# Changes to a minibinder against a CinA C-terminal domain-containing protein

The target was a bacterial CinA C-terminal domain-containing protein.

Target sequence: MDAKEIAEILTAREKTVSVAEADTAGLIGYMLGAIPGSSKYFPGGVIAYTGGLKEKVLGVPADVSPTHGTVSSEMAKGMARGARELCGTDYAVSTTGVTGPAAGRAGLPIGTFWIGLSVKNGEDTAIEIHLDGTGMPASRRSPGCVSPIRERTGS

Starting minibinder sequence: MKKKLSPKEKRKELYEKLLETKEEIFKQIFMLVMLFLAINILKDDDDDPPDKAKKFEKEIKKLKKLFEKYYKYADEIAEIDEEEEEE

Computed backbone of the complex, before any changes:
């Protein structure tokens, strides 16, 4: 779904969205903000590129990172909720994980990331995106979690 | 030293392909995030898509192919760098 399509949906429903980004480094916010009139539905967000900002700015509980890691369902949910509350929006989306050429020589990602969502007066949810075949060792994959929306396991 | 495409010329070509692929990756990530958001905004409507999981799987497969392409170019650049140091 492109930025114009989501802008039309949000505008028609008079809803707002904020973002919390880690490795995407402002990509999501840039694409949303590039649409003329985007301030009607997109007040802003947070780039929590380093670990401390997830806690200090987004209010993610301090035990999430050491307990679940920064690449986790709990972190994605906490980041999205933090952005939604901070920005006062109906929705917030988050991304966390190794998603691009940001690190090391040639920026080789590990190939797993999470998308989080927080809904005002609703539930926080997250999905795992597992990038099989990106050179990631098989022992680090979660073969049953590629599309968690259909799963009823509570993971 | 044998006369092939110079390492500098070959690296430049690969680096341009790497950057182009990176831009495609970023666009695909954005589209996935927006798809997740839209499905949740529209879930209470009568026109909720019946194959949400398949739609996600299709878009994830596109992203996987882009990452494979990106890593291929990155590895080729690294090989050129190693060859230059063997001089």

All structures and effects of sequence changes were inferred from computational predictions, not measured.

## Round 1

The binder changes Lys22→Tyr/Ala78→Tyr left computed binding about the same. Neither original residue had a stable partner on the target. In the binder's first helix, Tyr22 lay against target Gly100 and hydrogen-bonded to its backbone, while Tyr78 in the second helix reached target Arg140. The larger side chains added contacts without a net benefit, and the starting sequence remained the working design.

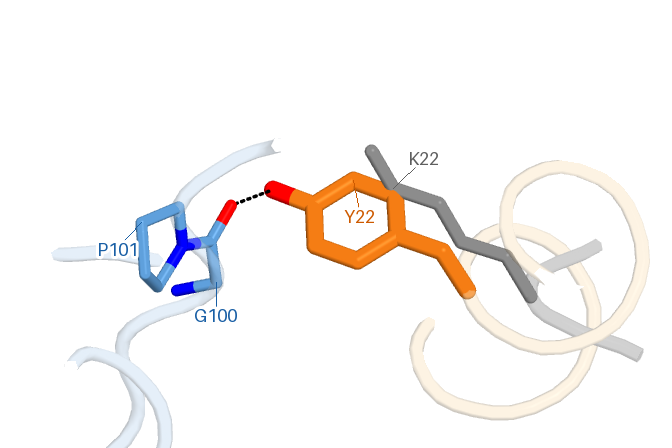
Lys22→Tyr near target Gly100 and Pro101, with the old side chain in gray, the new one in orange and target residues in blue. Throughout, dashed lines are the polar contacts of just the one model drawn; the description keeps to bonds found in a majority of the models.

## Round 2

Predicted affinity held steady with Met31→Lys/Phe36→Tyr, both in the first helix, and the pair was set aside. Binder Met31 had only grazed target Met1, and lysine found no lasting partner. Tyr36 preserved the ring's contacts with target Ile115, Leu117 and Ile127, adding hydrogen bonds to Thr125 and the Ala126 backbone. Such bonds may do little more than repay the cost of taking a hydroxyl out of water.

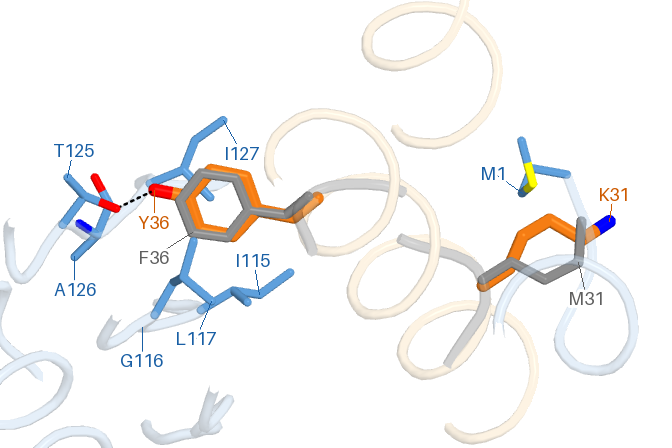
Phe36→Tyr/Met31→Lys with target Met1, Ile115, Leu117, Thr125 and Ile127.

## Round 3

Lys22→Phe was neither favored nor disfavored by the calculation. Where lysine had made no steady contact, the ring skimmed the target loop from Thr99 to Pro101, and the binder shifted. It probably buried too little surface to matter, and the working design kept its lysine.

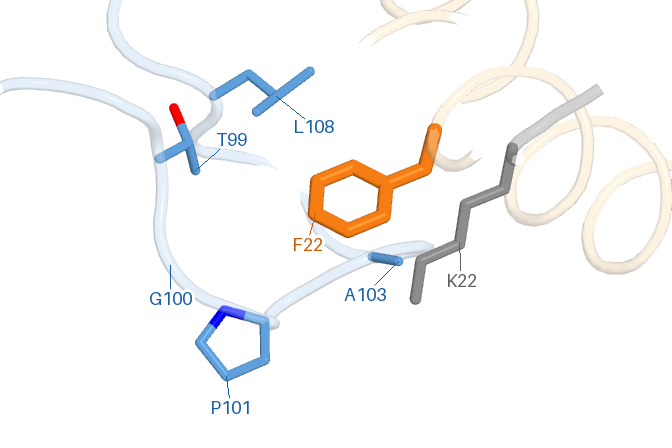
Lys22→Phe beside target Thr99, Gly100 and Pro101.

## Round 4

Removing a hydroxyl from the second helix through Tyr70→Phe made no appreciable difference to predicted binding. Tyrosine had rested on target Pro101, whereas phenylalanine met target Leu108. One nonpolar partner replaced another, suggesting that the hydroxyl was dispensable in this setting. The change was not carried forward.

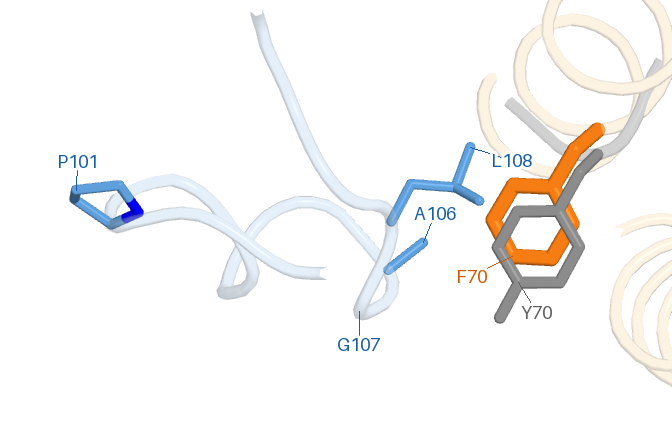
Tyr70→Phe near target Pro101 and Leu108.

## Round 5

With Asp45→Gln/Ile60→Met, computed binding stayed level, and neither change was retained. Asp45, in the loop between the binder's helices, had formed a salt bridge with target Arg13. Neutral glutamine lay against the same arginine and hydrogen-bonded to it. In the second helix, Met60 took over isoleucine's contact with target Ile129. Although the binder moved, both positions kept their partners, which may explain the tolerance.

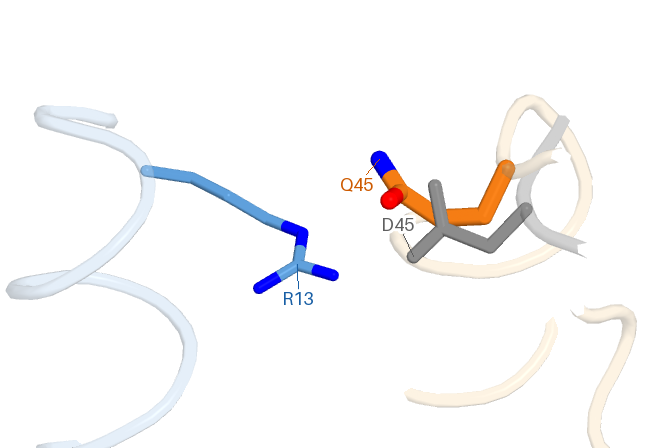
Asp45→Gln beside target Arg13.

## Round 6

Phe36→Lys/Ala78→Leu produced essentially no change in predicted affinity. Like the ring before it, Lys36 lay along target Ile115, Leu117 and Ile127, and it also touched Ala126 and hydrogen-bonded to Thr125. Lysine's hydrocarbon stem could plausibly cover these nonpolar strand residues while its charged tip found a polar partner. Binder Leu78 just reached target Arg140, where alanine had had no steady contact. The working design stayed as it was.

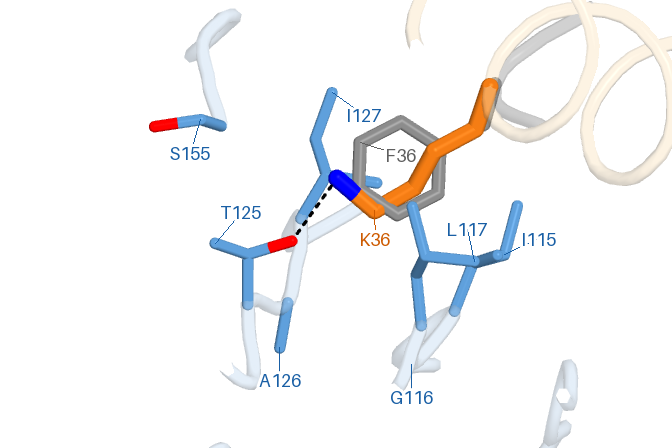
Phe36→Lys with target Ile115, Leu117, Thr125, Ala126 and Ile127.

## Round 7

Predicted binding was weaker after Leu32→Gln/Asp45→Glu, and the pair was discarded. Binder Leu32 in the first helix had brushed target Ile115, and glutamine made similarly faint contact with Ile115 and Ile129. Glu45 kept aspartate's charge but, with its longer side chain, lost the salt bridge to target Arg13. The binder also shifted, giving up contacts with target Met1, Asp2 and Ile6. Loss of the loop's attachment was a plausible cause, although neither change was tested alone.

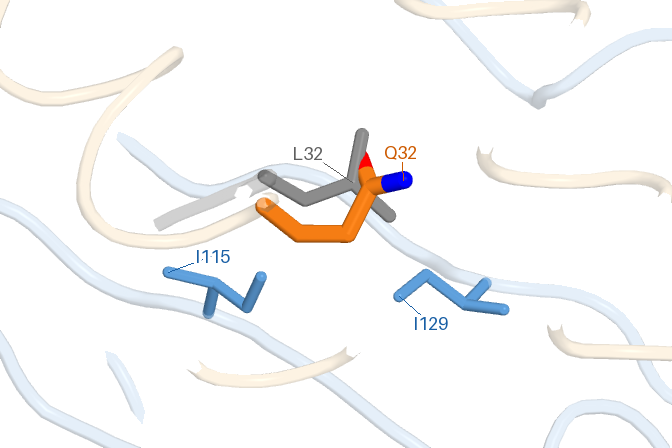
Leu32→Gln near target Ile115 and Ile129.

## Round 8

The calculation was indifferent to Ile29→Lys/Phe36→Leu in the first helix, so neither was adopted. Ile29 had lightly touched target Thr24 and Thr99, whereas Lys29 formed a salt bridge with target Asp23 and leaned on Thr24 and Phe113. The smaller Leu36 retained target Ile115 and Ile127 but no longer reached Leu117. A gain and a loss may have cancelled, or both may have been minor.

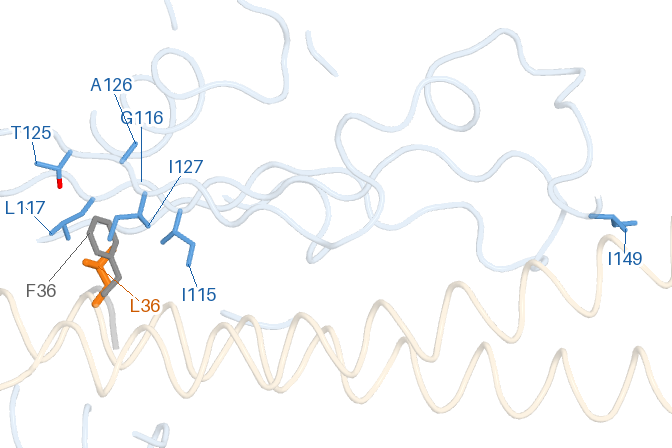
Phe36→Leu with target Ile115, Leu117 and Ile127.

## Round 9

Phe30→Tyr/Glu68→Ile gave about the same predicted affinity as the working design and was not kept. In the first helix, Phe30 had sat among target Asp2, Ala3, Ile28 and Met31. Tyrosine gained a hydrogen bond to the Ala3 backbone but lost Ile28, trading nonpolar contact for polar. In the second helix, binder position 68 exchanged a glancing approach to target Asp132 for contact with Thr134.

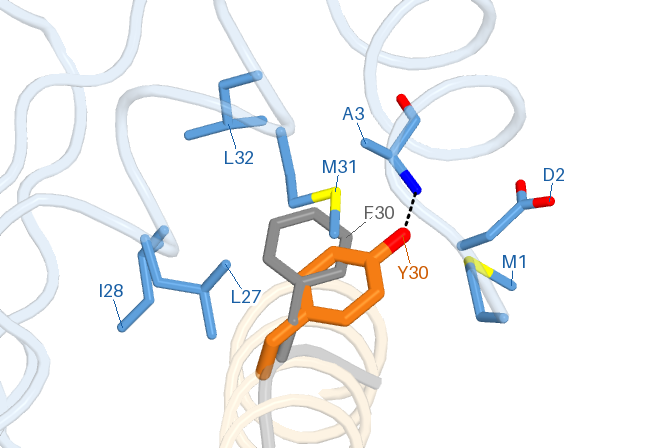
Phe30→Tyr among target Asp2, Ala3, Ile28 and Met31.

## Round 10

Computed binding went up with Tyr71→Leu in the second helix, and this variant became the working design. Tyrosine had rested against target Thr134, yet leucine had no steady contact of its own. The new contacts appeared in the first helix, where binder Phe26 met target Thr24 and binder Met31 met target Met1. Removing the bulky ring may have let the binder settle more comfortably, but the local contacts did not explain the gain.

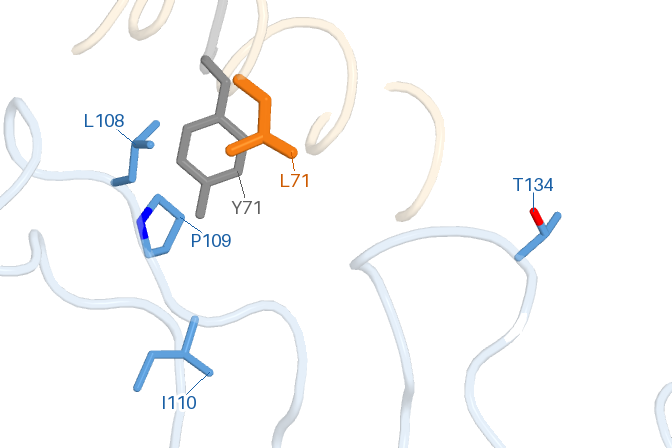
Tyr71→Leu near target Leu108, Pro109, Ile110 and Thr134.

## Round 11

Phe67→Leu, one helical turn away, decreased predicted affinity and was dropped. The phenyl ring had spanned target Ile110, Gly111 and Leu131, of which leucine held only Leu131. The binder shifted, gaining first-helix contacts with target Leu108 and Pro109 while losing others with Thr24, Asp2 and Met1. A broad side chain at binder position 67 therefore seemed to help seat both helices.

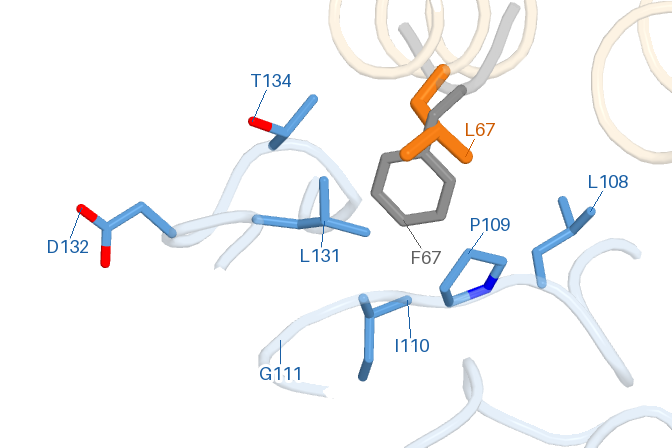
Phe67→Leu with target Ile110, Gly111 and Leu131.

## Round 12

After Phe26→His in the first helix, predicted binding was much as before. Phenylalanine had covered target Asp23, Thr24, Leu27 and Thr99, while the smaller, more polar imidazole kept Thr24 and Leu27. The other contacts apparently contributed little. Phe26 remained in the working design.

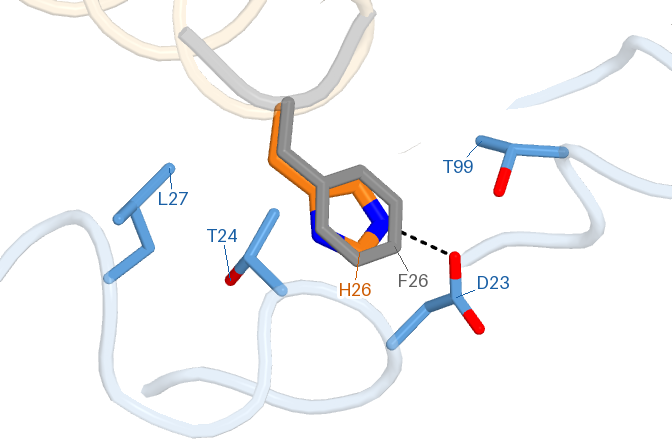
Phe26→His among target Asp23, Thr24, Leu27 and Thr99.

## Round 13

The second-helix pair Lys64→Leu/Ala74→Val was disfavored by the calculation and left behind. Leu64 touched target Leu131 as lysine had, and neither residue at binder position 74 engaged the target steadily. Farther away, binder Phe30 lost target Asp2 and binder Leu37 lost target Ile6. Valine's branched side chain generally suits helices less well than alanine, but the contacts at the changed positions offered no explanation, and neither change could be singled out.

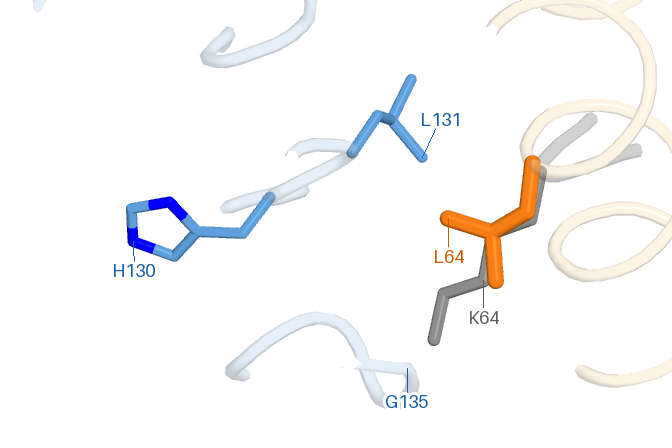
Lys64→Leu beside target His130 and Leu131.

## Round 14

With Leu35→Lys/Leu37→Asp in the first helix, computed binding went down sharply, and the working design was retained. Leu35 had only skimmed target Met1, but Leu37 had occupied a hydrophobic pocket formed by target Ile6, Val17, Tyr91 and Val93. The variant could not be placed reliably on the target, so its contacts were unknown. Burying a carboxylate in that pocket would be costly, making Asp37 the likelier cause, though a contribution from Lys35 could not be excluded.

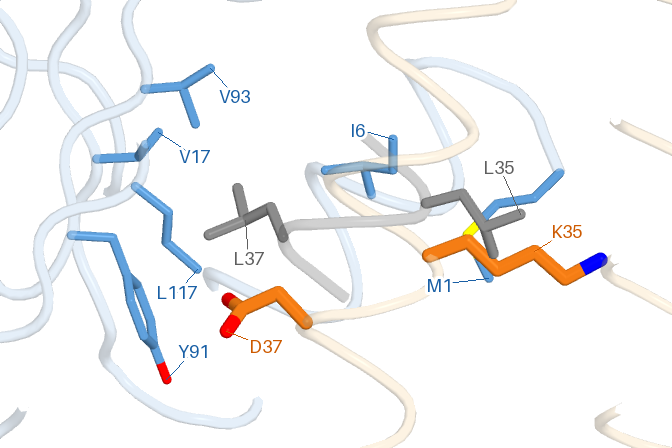
Leu37→Asp/Leu35→Lys with target Met1, Ile6, Val17, Tyr91 and Val93.

## Round 15

Ile39→Leu had no evident effect on predicted affinity and was not taken up. Neither isomer made lasting contact with the target from this first-helix position, so moving the side chain's branch point presumably altered little at the interface.

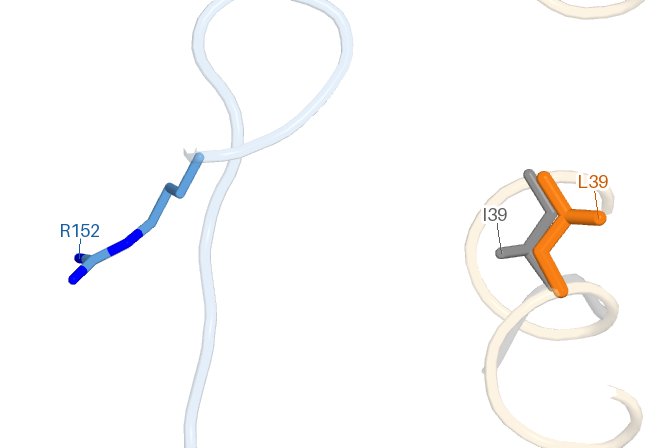
Ile39→Leu shown with target Arg152.

## Round 16

Computed binding was about unchanged by Lys22→Gly/Phe67→Trp, and neither change went forward. Binder position 22 lacked a steady partner before and after. Trp67 lost target Ile110 but held both Gly111 and Leu131. Set beside the leucine of round 11, this suggested that an aromatic face suited the site, with the caveat that tryptophan was not tried alone.

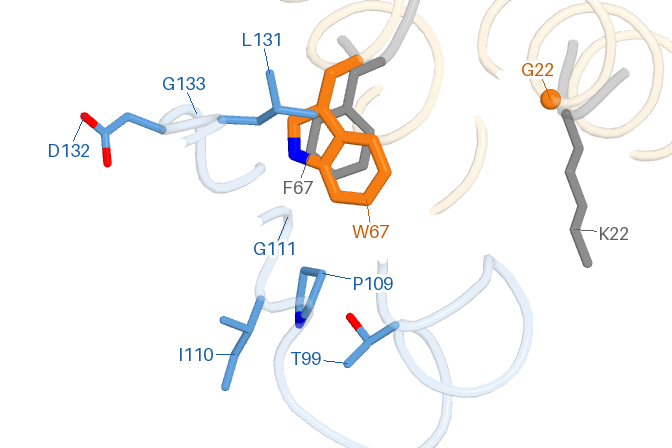
Phe67→Trp/Lys22→Gly with target Thr99, Ile110, Gly111 and Leu131.

## Round 17

Val33→Thr/Lys43→Ala made predicted binding stronger, and both first-helix changes entered the working design. Threonine, close to valine in shape but bearing a hydroxyl, kept the contacts with target Val93 and Ile115. Binder position 43 had no stable partner as either lysine or alanine.

Elsewhere, binder Lys22 gained contact with target Thr99, binder Lys27 with target Leu27, and binder Leu32 with target Ile129, while binder Leu63 lost target Phe113. A closer fit along the first helix may have been responsible, but the benefit could not be assigned to either change.

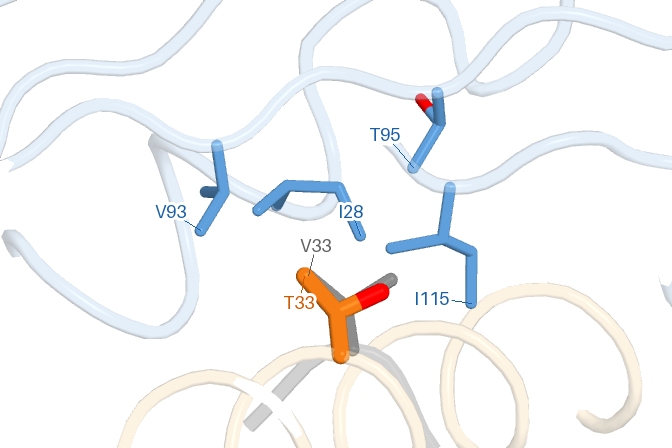
Val33→Thr among target Ile28, Val93, Thr95 and Ile115.

## Round 18

Predicted affinity decreased with Lys22→Ile/Leu37→Phe, and the pair was rejected. Binder position 22 moved from target Thr99 to Pro101. Phe37 kept target Ile6, Tyr91 and Val93 and reached Leu10 and Leu117, but lost Val17. The binder shifted, and its Met31 lost both packing and a backbone hydrogen bond with target Met1. The ring may have been too bulky to sit as leucine had, although Ile22 could also have contributed.

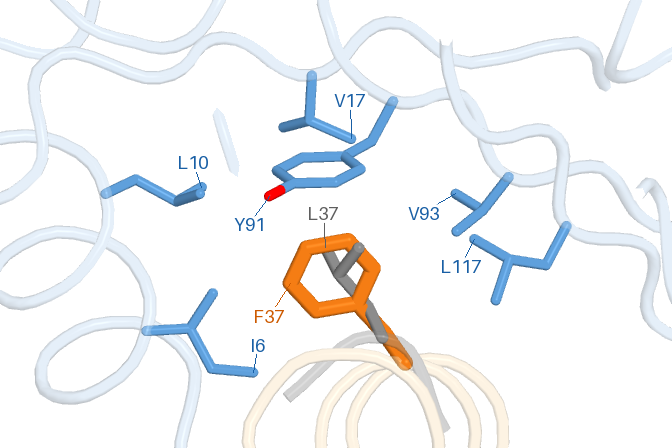
Leu37→Phe among target Ile6, Leu10, Val17, Tyr91, Val93 and Leu117.

## The resulting design

The best design overall carried Val33→Thr/Lys43→Ala/Tyr71→Leu. Its predicted binding was stronger than that of the starting sequence, and its interface was modelled with confidence.

Final sequence: MKKKLSPKEKRKELYEKLLETKEEIFKQIFMLTMLFLAINILADDDDDPPDKAKKFEKEIKKLKKLFEKYLKYADEIAEIDEEEEEE

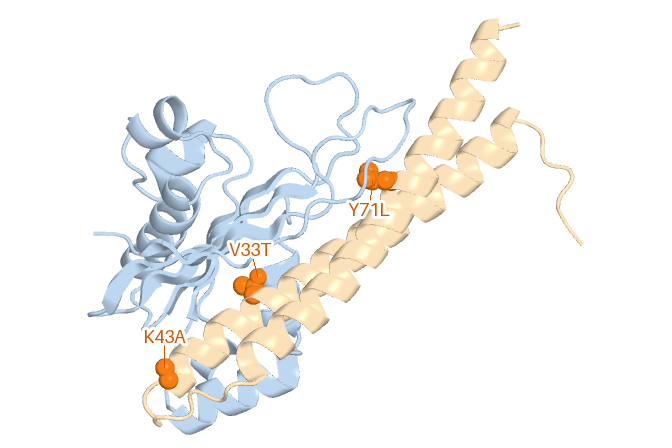
The final complex, with the target in pale blue, the binder in pale orange and the side chains of Val33→Thr/Lys43→Ala/Tyr71→Leu as orange spheres.

## What this target wants from a binder

The predictions favored a largely hydrophobic first helix laid across the target's helices and strands, with binder Phe30, Met34, Phe36, Leu37 and Ile41 supplying much of the contact. Leucine appeared best suited to position 37, in the pocket around target Val17 and Tyr91, since variants containing aspartate or phenylalanine there were disfavored, the former severely. A small branched side chain fitted position 33, where threonine was favored together with Ala43. Position 36 was more permissive, accepting aromatic, aliphatic and lysine side chains that all covered target Ile115 and Ile127, and position 26 accepted histidine.

On the binder's second helix, the calculation preferred an aromatic ring at 67, against target Gly111 and Leu131, and leucine over tyrosine at 71, which lay against target Ile110 in the final model. In the binder's loop, variants with aspartate or glutamine at 45 held target Arg13 and fared alike.

The predictions argued against adding charge or bulk at binder position 37, replacing the ring at 67 with leucine, and the pairs Leu32→Gln/Asp45→Glu and Lys64→Leu/Ala74→Val. Variants that added hydrogen bonds at 22, 30 or 36, or a salt bridge at 29, brought no computed gain. The favored changes added no bulk, preserved the hydrophobic center and were accompanied by new contacts elsewhere along the first helix.